# Fitting a helical minibinder to an aromatic protein surface

Aromatic and aliphatic side chains bordered by polar groups pose an awkward problem: a binder has to cover the greasy surface without stranding its polar neighbors away from water. Here that surface belongs to a circadian clock-controlled protein from Chironomini, and the binder has 73 residues in three helices. All the complexes are computed models, so every binding outcome is a prediction rather than a measurement.

Target sequence: MERCKVHDETCILRVANDVLWNSYEGNSSFGLSSIDPFNADEMKVVQDVGIVEIEAVIKNFSISGFSKGKFLMFRGFKENLLQIRLKTEAGIFKGPYKVKGKVLLIPVTGEGTTLTTFHNLDLIMKLPLTNYTRDNKTFLKIVNPKMTFELSGGETHLSHLSSFANQFINWSFDIVINAVKDAVSVPLVQIFAVKINEVFDQIPYEEMFIN

Starting binder: NEKIERFMNSNVESLDDMIEFYEFMIEFFEKLIKFLKKASKGENGELYKILAKKAEKTLKEPKKEYKELKKKQ

Backbone model:
Amino acid sequence: MERCKVHDETCILRVANDVLWNSYEGNSSFGLSSIDPFNADEMKVVQDVGIVEIEAVIKNFSISGFSKGKFLMFRGFKENLLQIRLKTEAGIFKGPYKVKGKVLLIPVTGEGTTLTTFHNLDLIMKLPLTNYTRDNKTFLKIVNPKMTFELSGGETHLSHLSSFANQFINWSFDIVINAVKDAVSVPLVQIFAVKINEVFDQIPYEEMFIN
Amino acid sequence: NEKIERFMNSNVESLDDMIEFYEFMIEFFEKLIKFLKKASKGENGELYKILAKKAEKTLKEPKKEYKELKKKQ
């Protein structure tokens, strides 16, 4: 893998995209798990904003489509605030879920599997960095990650709902996704940060960059 | 709320079912838009303004589709 000077944003962005496109299935040499499909054991979503009151658990889920996208920003190692922007034209979120509550005053309590396609994802992560010492080497660690995202649209299928209910949810896709955006972003960016930290834990800072 | 429960528990079987569903959904969204605009003046007002805009945009295509379905009836 090419090594960059820590402030060389053009080099770092190129390397990041090379990893995205050529190592998206993972690389155990660097502690890199699969980027596409991105797999995770569990995410809990809790939203209580008037029109959306839900508690959901999504287990053994996957997100595909990242490898068909592109990093537009991958910078901030020198400033200890890593900022990453990823865009992809399409992707799929799928997995089993259990949900209770109401969306737009409509009861949605139940369990099933979802397949949700999304379009034109624009994802921005802000990842503060700290470090720690192990065996006289310095390692980076993401703490307090935050993200935002935008979608141009999408389609969802919830297997526990009728065809009418699913069509209602799909008409409401933009409303629902914008209402739950923060509740989804918080647990999801933590999961992303864990995966990135697995790479950072394998590569000492002194070995990650060149002078 | 009986209509909500019916639609949550049933599948499309006929053109008349589809037309009834569209009528319900259009009426629901119009009421939702009024609610969101009123709620936007209170706590979390910026979020509700965004959701009201999304709801207004959402309603355009179903209204067009409804008119087409009525022609087939």

The target presents a helical stretch carrying F164, F168, W171, D174 and I175, with L104, I106 and I51 nearby. Binder helix 1 meets I106 and F164, helix 2 follows the aromatics, and helix 3 lies along W171 to N178. Throughout, I51 and all residues numbered above 100 are the target's; the others, including L51, are the binder's. Each design is made from, and compared with, the best so far, which I call the working design.

## The aromatic stretch from F164 to W171

The first design makes P62I in helix 3, where the proline rests against target W171. When P62I is modeled, the complex is stabilized, and this becomes the working design. Isoleucine touches the same tryptophan, so the gain probably comes from a more regular helix without proline, or a snugger fit to the indole.

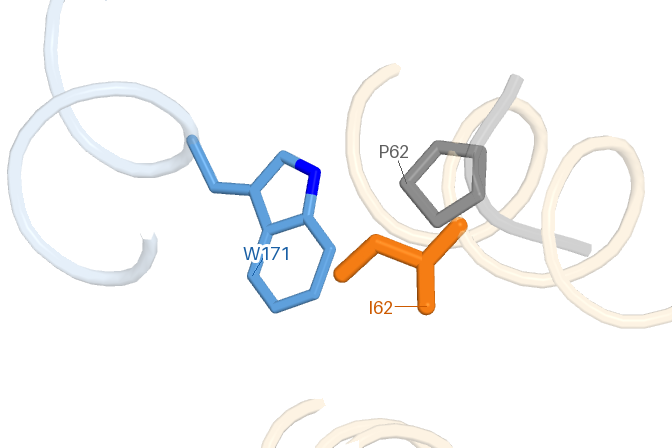
P62I beside target W171, with the old side chain gray, the new one orange and the target blue. Throughout, dashed lines are the polar contacts of just the one model drawn; the description keeps to bonds found in a majority of the models.

M8L changes a helix 1 methionine that nestles among target I106, A165 and F168 and hydrogen-bonds through its backbone to S162. Honestly, the prediction looks like a long step backward. The binder shifts, leaving leucine against F164. Helix 2 picks up contacts, but I4 and F7 lose theirs. A branched side chain may be unable to follow methionine's flexible path.

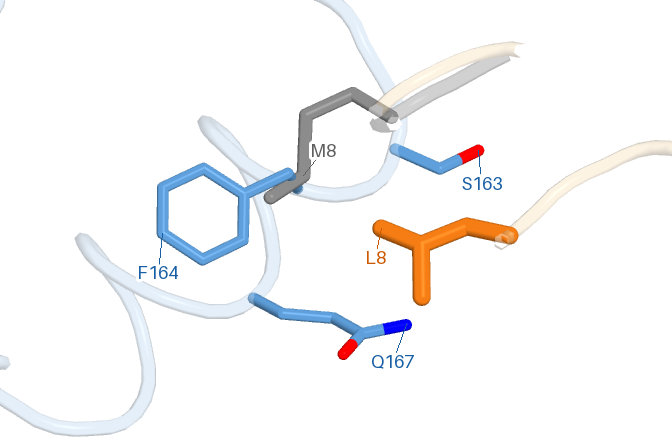
M8L near target S163, F164 and Q167, with the old binder laid onto the new pose.

V12Y sits in the loop after helix 1, where valine touches target F164 and its backbone bonds to S163. With this mutation, the binder is predicted to engage the target far less readily. No reliable pose emerges, so I can only guess that the loop lacks room for a ring.

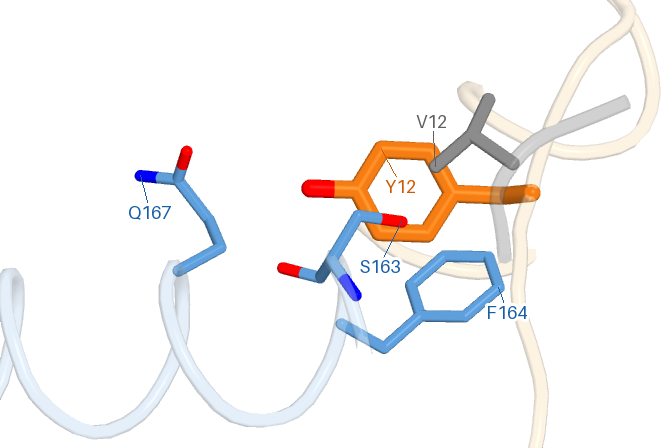
V12Y laid onto the earlier design's pose, near target S163, F164 and Q167.

T58Y replaces a helix 3 threonine that leans on target W171 and hydrogen-bonds to its backbone. The mutant is expected to bind much less avidly than the working design. Tyrosine spreads across W171, S172, D174 and I175 and bonds to the D174 backbone instead. Those contacts don't explain the loss, though the extra bulk may crowd closely opposed helices.

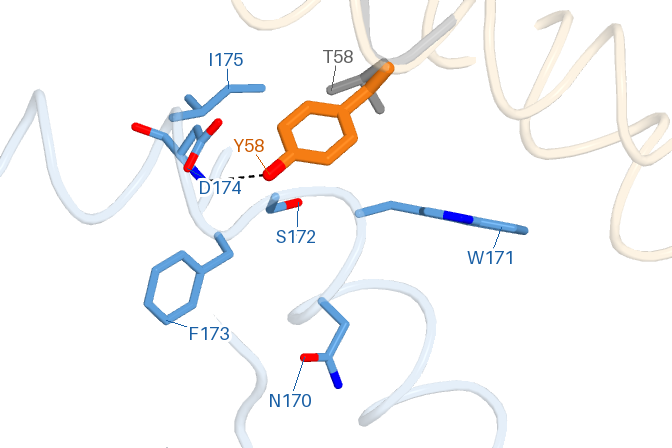
T58Y with the target stretch from N170 to I175.

## Around W171, I175 and N178

A55E alters a helix 3 alanine that only grazes target I175. Predicted binding improves, and A55E joins P62I in the working design. Glutamate lies against I175, presumably using its methylene groups while the charge stays solvated. Binder F29 gains F168 and W171, and L32 gains I175, which may outweigh losing the N11 bond to S163 and the contacts of L36 and L51 with target I51.

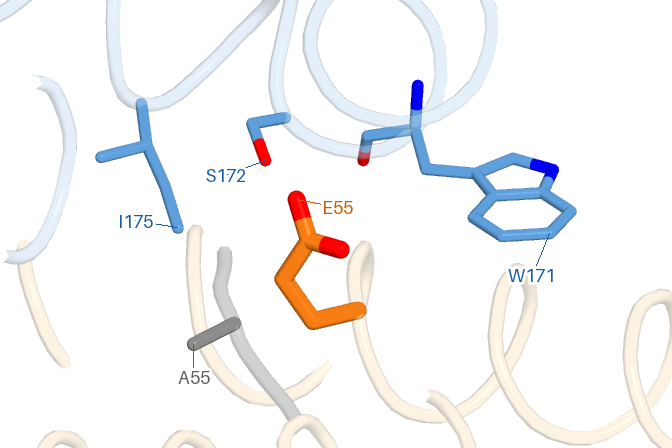
A55E with target W171, S172 and I175.

One turn away, L51Q replaces a binder leucine lying against target D174 and I175. Incorporating it is predicted to reduce affinity sharply. Glutamine keeps only I175, while F29 leaves F168, L32 leaves I175 and L47 leaves N178. I suspect the nonpolar leucine helps seat helices 2 and 3 together, a job poorly suited to an amide.

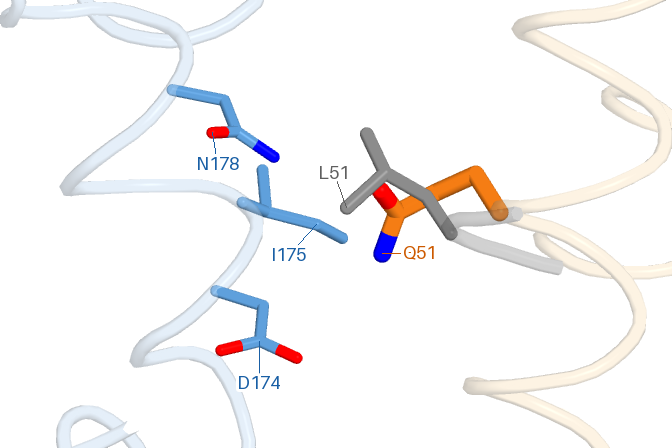
L51Q with target D174, I175 and N178.

The next design combines I4E in helix 1 with F29K in helix 2. The isoleucine touches target I106, and the phenylalanine meets F168 and W171. When the pair is modeled, the complex is strongly destabilized. E4 still reaches I106; K29 gives up F168, stays on W171 and hydrogen-bonds to that residue's backbone and to S172. The salt bridge from K54 to D174 also goes. Both mutations put charge against nonpolar surface, so either could be responsible.

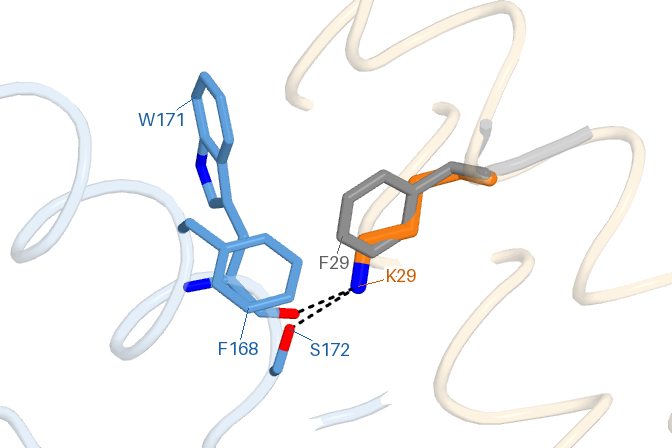
F29K with target F168, W171 and S172.

Y22H in helix 2 comes with I50K in helix 3. The tyrosine contacts target W171 and hydrogen-bonds to Q167, while I50 has no lasting partner on the target. Honestly, the modeled double mutant looks like an improvement, and both mutations are carried forward. Histidine keeps W171 without the Q167 bond, and K50 stays clear of the target. The contacts don't explain the gain or say which mutation earns it.

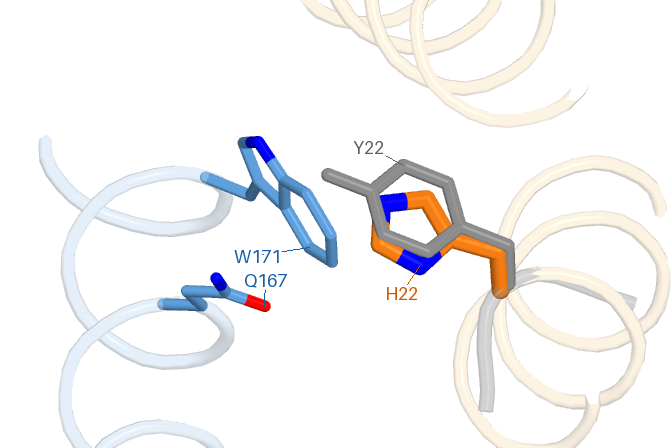
Y22H with target Q167 and W171.

L51Q is now made in this updated background, where the leucine still meets target D174 and I175. The binder is predicted to bind far less readily. Glutamine retains I175 and hydrogen-bonds to N178, and E65 bonds to Q167, but F29 and L32 again lose F168 and I175, and F35 leaves target I51. New hydrogen bonds apparently cannot repay the lost nonpolar packing.

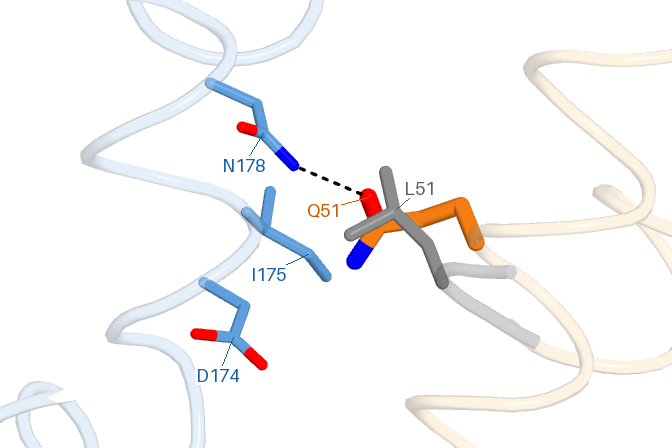
L51Q beside target D174, I175 and N178.

L47F enlarges a helix 3 leucine that touches target N178. This mutant is expected to bind far less avidly than the working design. Phenylalanine still meets N178, but F29 parts from F168 and F35 from target I51. The rigid ring may nudge the bundle enough to disturb helix 2.

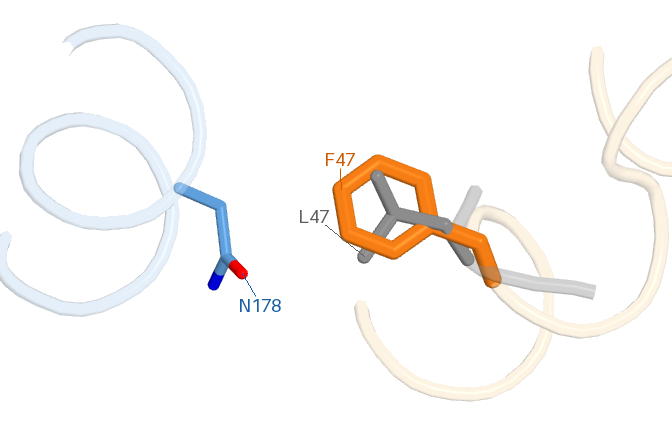
L47F next to target N178.

N1M and K54L arrive together. The terminal asparagine has no persistent target contact, whereas K54 in helix 3 lies along target D174 and forms a salt bridge with it. Computed binding worsens greatly. M1 reaches I106, L54 stays against D174 without the charge pairing, and F35 loses target I51. Covering a carboxylate with leucine is my suspect, although neither mutation is tested alone.

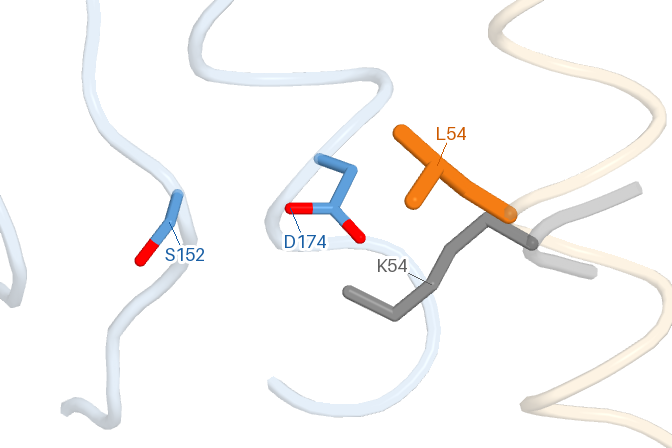
K54L with target S152 and D174.

## The aromatic face and its edges

F21L changes a helix 2 phenylalanine that spans target F164, Q167 and W171. Incorporating it is predicted to cut affinity substantially. Leucine reaches only F164, H22 loses W171 and F29 loses F168. New contacts from N11 to the S163 backbone and from M25 to F164 do not compensate. The ring's breadth is probably what ties the two ends of the aromatic patch together.

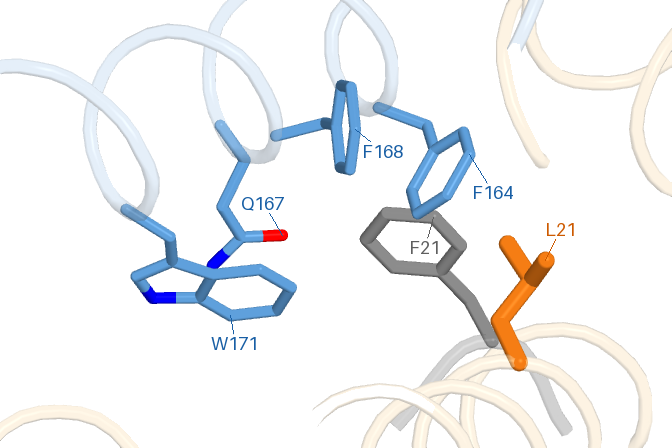
F21L among target F164, Q167, F168 and W171.

F7V replaces a helix 1 phenylalanine that rests on target F164 and makes a backbone hydrogen bond to S162. When it is modeled, the complex is destabilized. Valine keeps F164 but loses the bond, and I4, H22 and F35 come away from target I106, W171 and I51, respectively. A short, beta-branched residue may seat this helix less well.

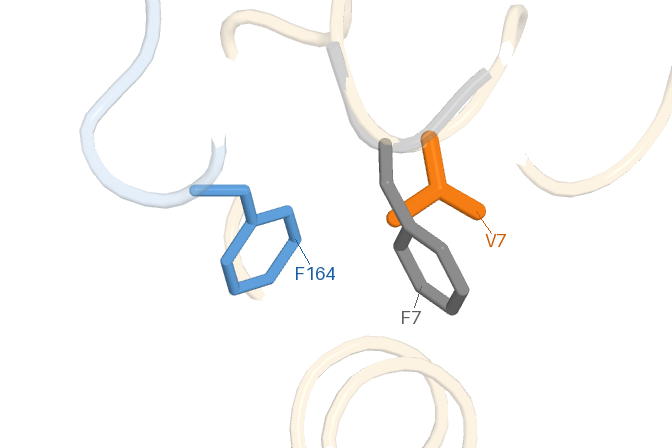
F7V beside target F164.

Another design pairs L47F with T58R in helix 3, where the leucine touches target N178 and the threonine W171. Honestly, the computed result looks like a big step backward. Both contacts survive and arginine adds a salt bridge to D174, but binder E55 now sits near that same negative charge, and F35 loses target I51. L47F is already very costly alone, so I cannot isolate arginine's effect; its salt bridge simply brings no rescue.

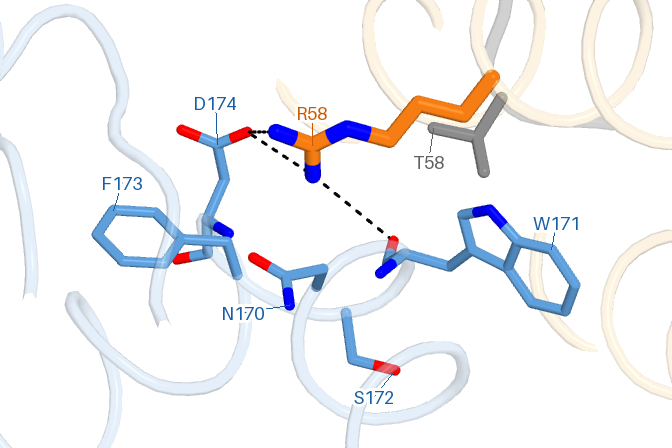
T58R with the target stretch from N170 to D174.

E65F, farther along helix 3, replaces a glutamate that just brushes target W171. The binder is now predicted to bind less readily. Phenylalanine finds no stable partner on the target, and H22 loses W171. The mutation probably trades a well-solvated, helix-friendly residue for an exposed ring.

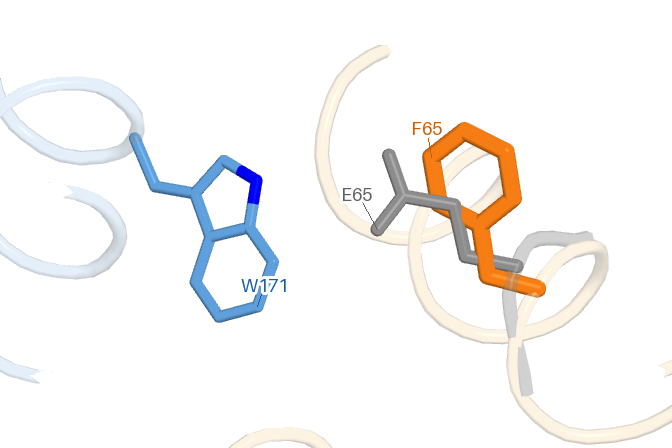
E65F with target W171.

## The hollow between I106, A165 and F168

M8L is combined with L32T in helix 2. The methionine contacts target I106, A165 and F168, and L32 bridges L104 and I175. Predicted binding worsens markedly. L8 keeps I106, A165 and the backbone bond to S162 but misses F168, while T32 hardly reaches I175. N11 gains contacts with S162 and S163, and L51 with N178. Both mutations thin the nonpolar packing and may share the cost.

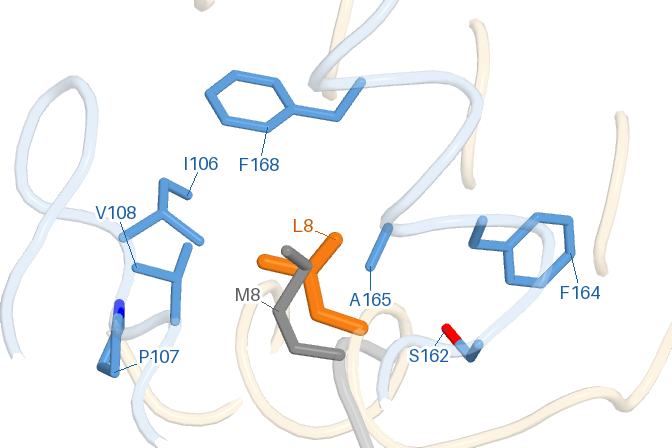
M8L with nearby target residues, including I106, S162, A165 and F168.

M8A trims the same methionine, lodged among target I106, A165 and F168, to a methyl group. Incorporating it is predicted to lower affinity greatly. At this position only the backbone bond to S162 remains, and elsewhere F35 loses target I51. That suggests the backbone bond is insufficient without a side chain filling the hollow.

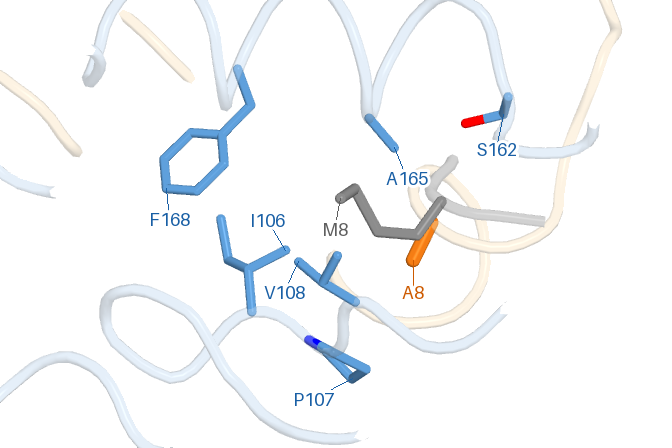
M8A with target I106 to V108, S162, A165 and F168.

M8K puts lysine, also long and unbranched, where methionine meets target I106, A165 and F168. When it is modeled, the complex is severely destabilized. There is no trustworthy pose to read contacts from, but burying a charge here is plausibly expensive. Taken with leucine and alanine, this points to a need for reach, flexibility and nonpolar character together.

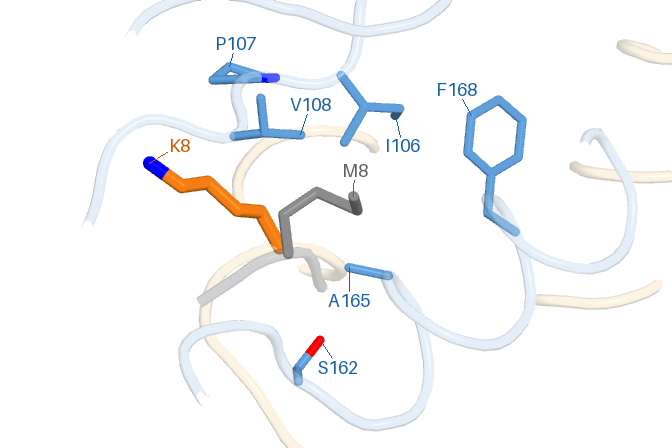
M8K shown with target I106 to V108, S162, A165 and F168.

## What this surface wants from a binder

The best design overall carries Y22H, I50K, A55E and P62I. It is predicted to bind far better than the starting binder, and its interface is modeled with confidence.

Final sequence: NEKIERFMNSNVESLDDMIEFHEFMIEFFEKLIKFLKKASKGENGELYKKLAKKEEKTLKEIKKEYKELKKKQ

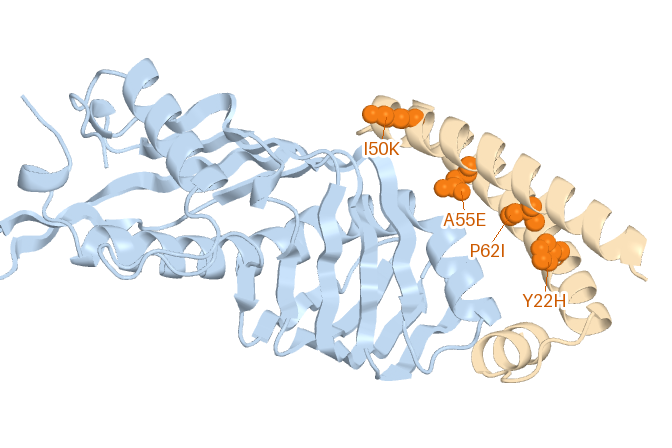
The whole final complex, with the target pale blue, the binder pale orange and the side chains that differ from the start as orange spheres.

The predictions favor a continuous, closely fitted nonpolar face. Methionine at binder position 8 fills the hollow of target I106, A165 and F168, F7 covers F164, and F21 reaches from F164 to W171. M25, F28, F29 and L32 extend that face in the model, though none is tested alone. Leucine is preferred to glutamine at position 51, beside target I175.

Along helix 3, the predictions favor isoleucine over proline at 62 and glutamate's reach over alanine at 55. More tentatively, they favor lysine at 54 opposite target D174, while H22 and K50 are supported only as a pair.

They disfavor aromatic replacements for V12, L47, T58 and E65, smaller side chains at 7, 8 and 21, and charges directed into the patch around target I106 and F168. An extra hydrogen bond or salt bridge is no guarantee of better predicted binding, especially when the neighboring nonpolar packing loosens.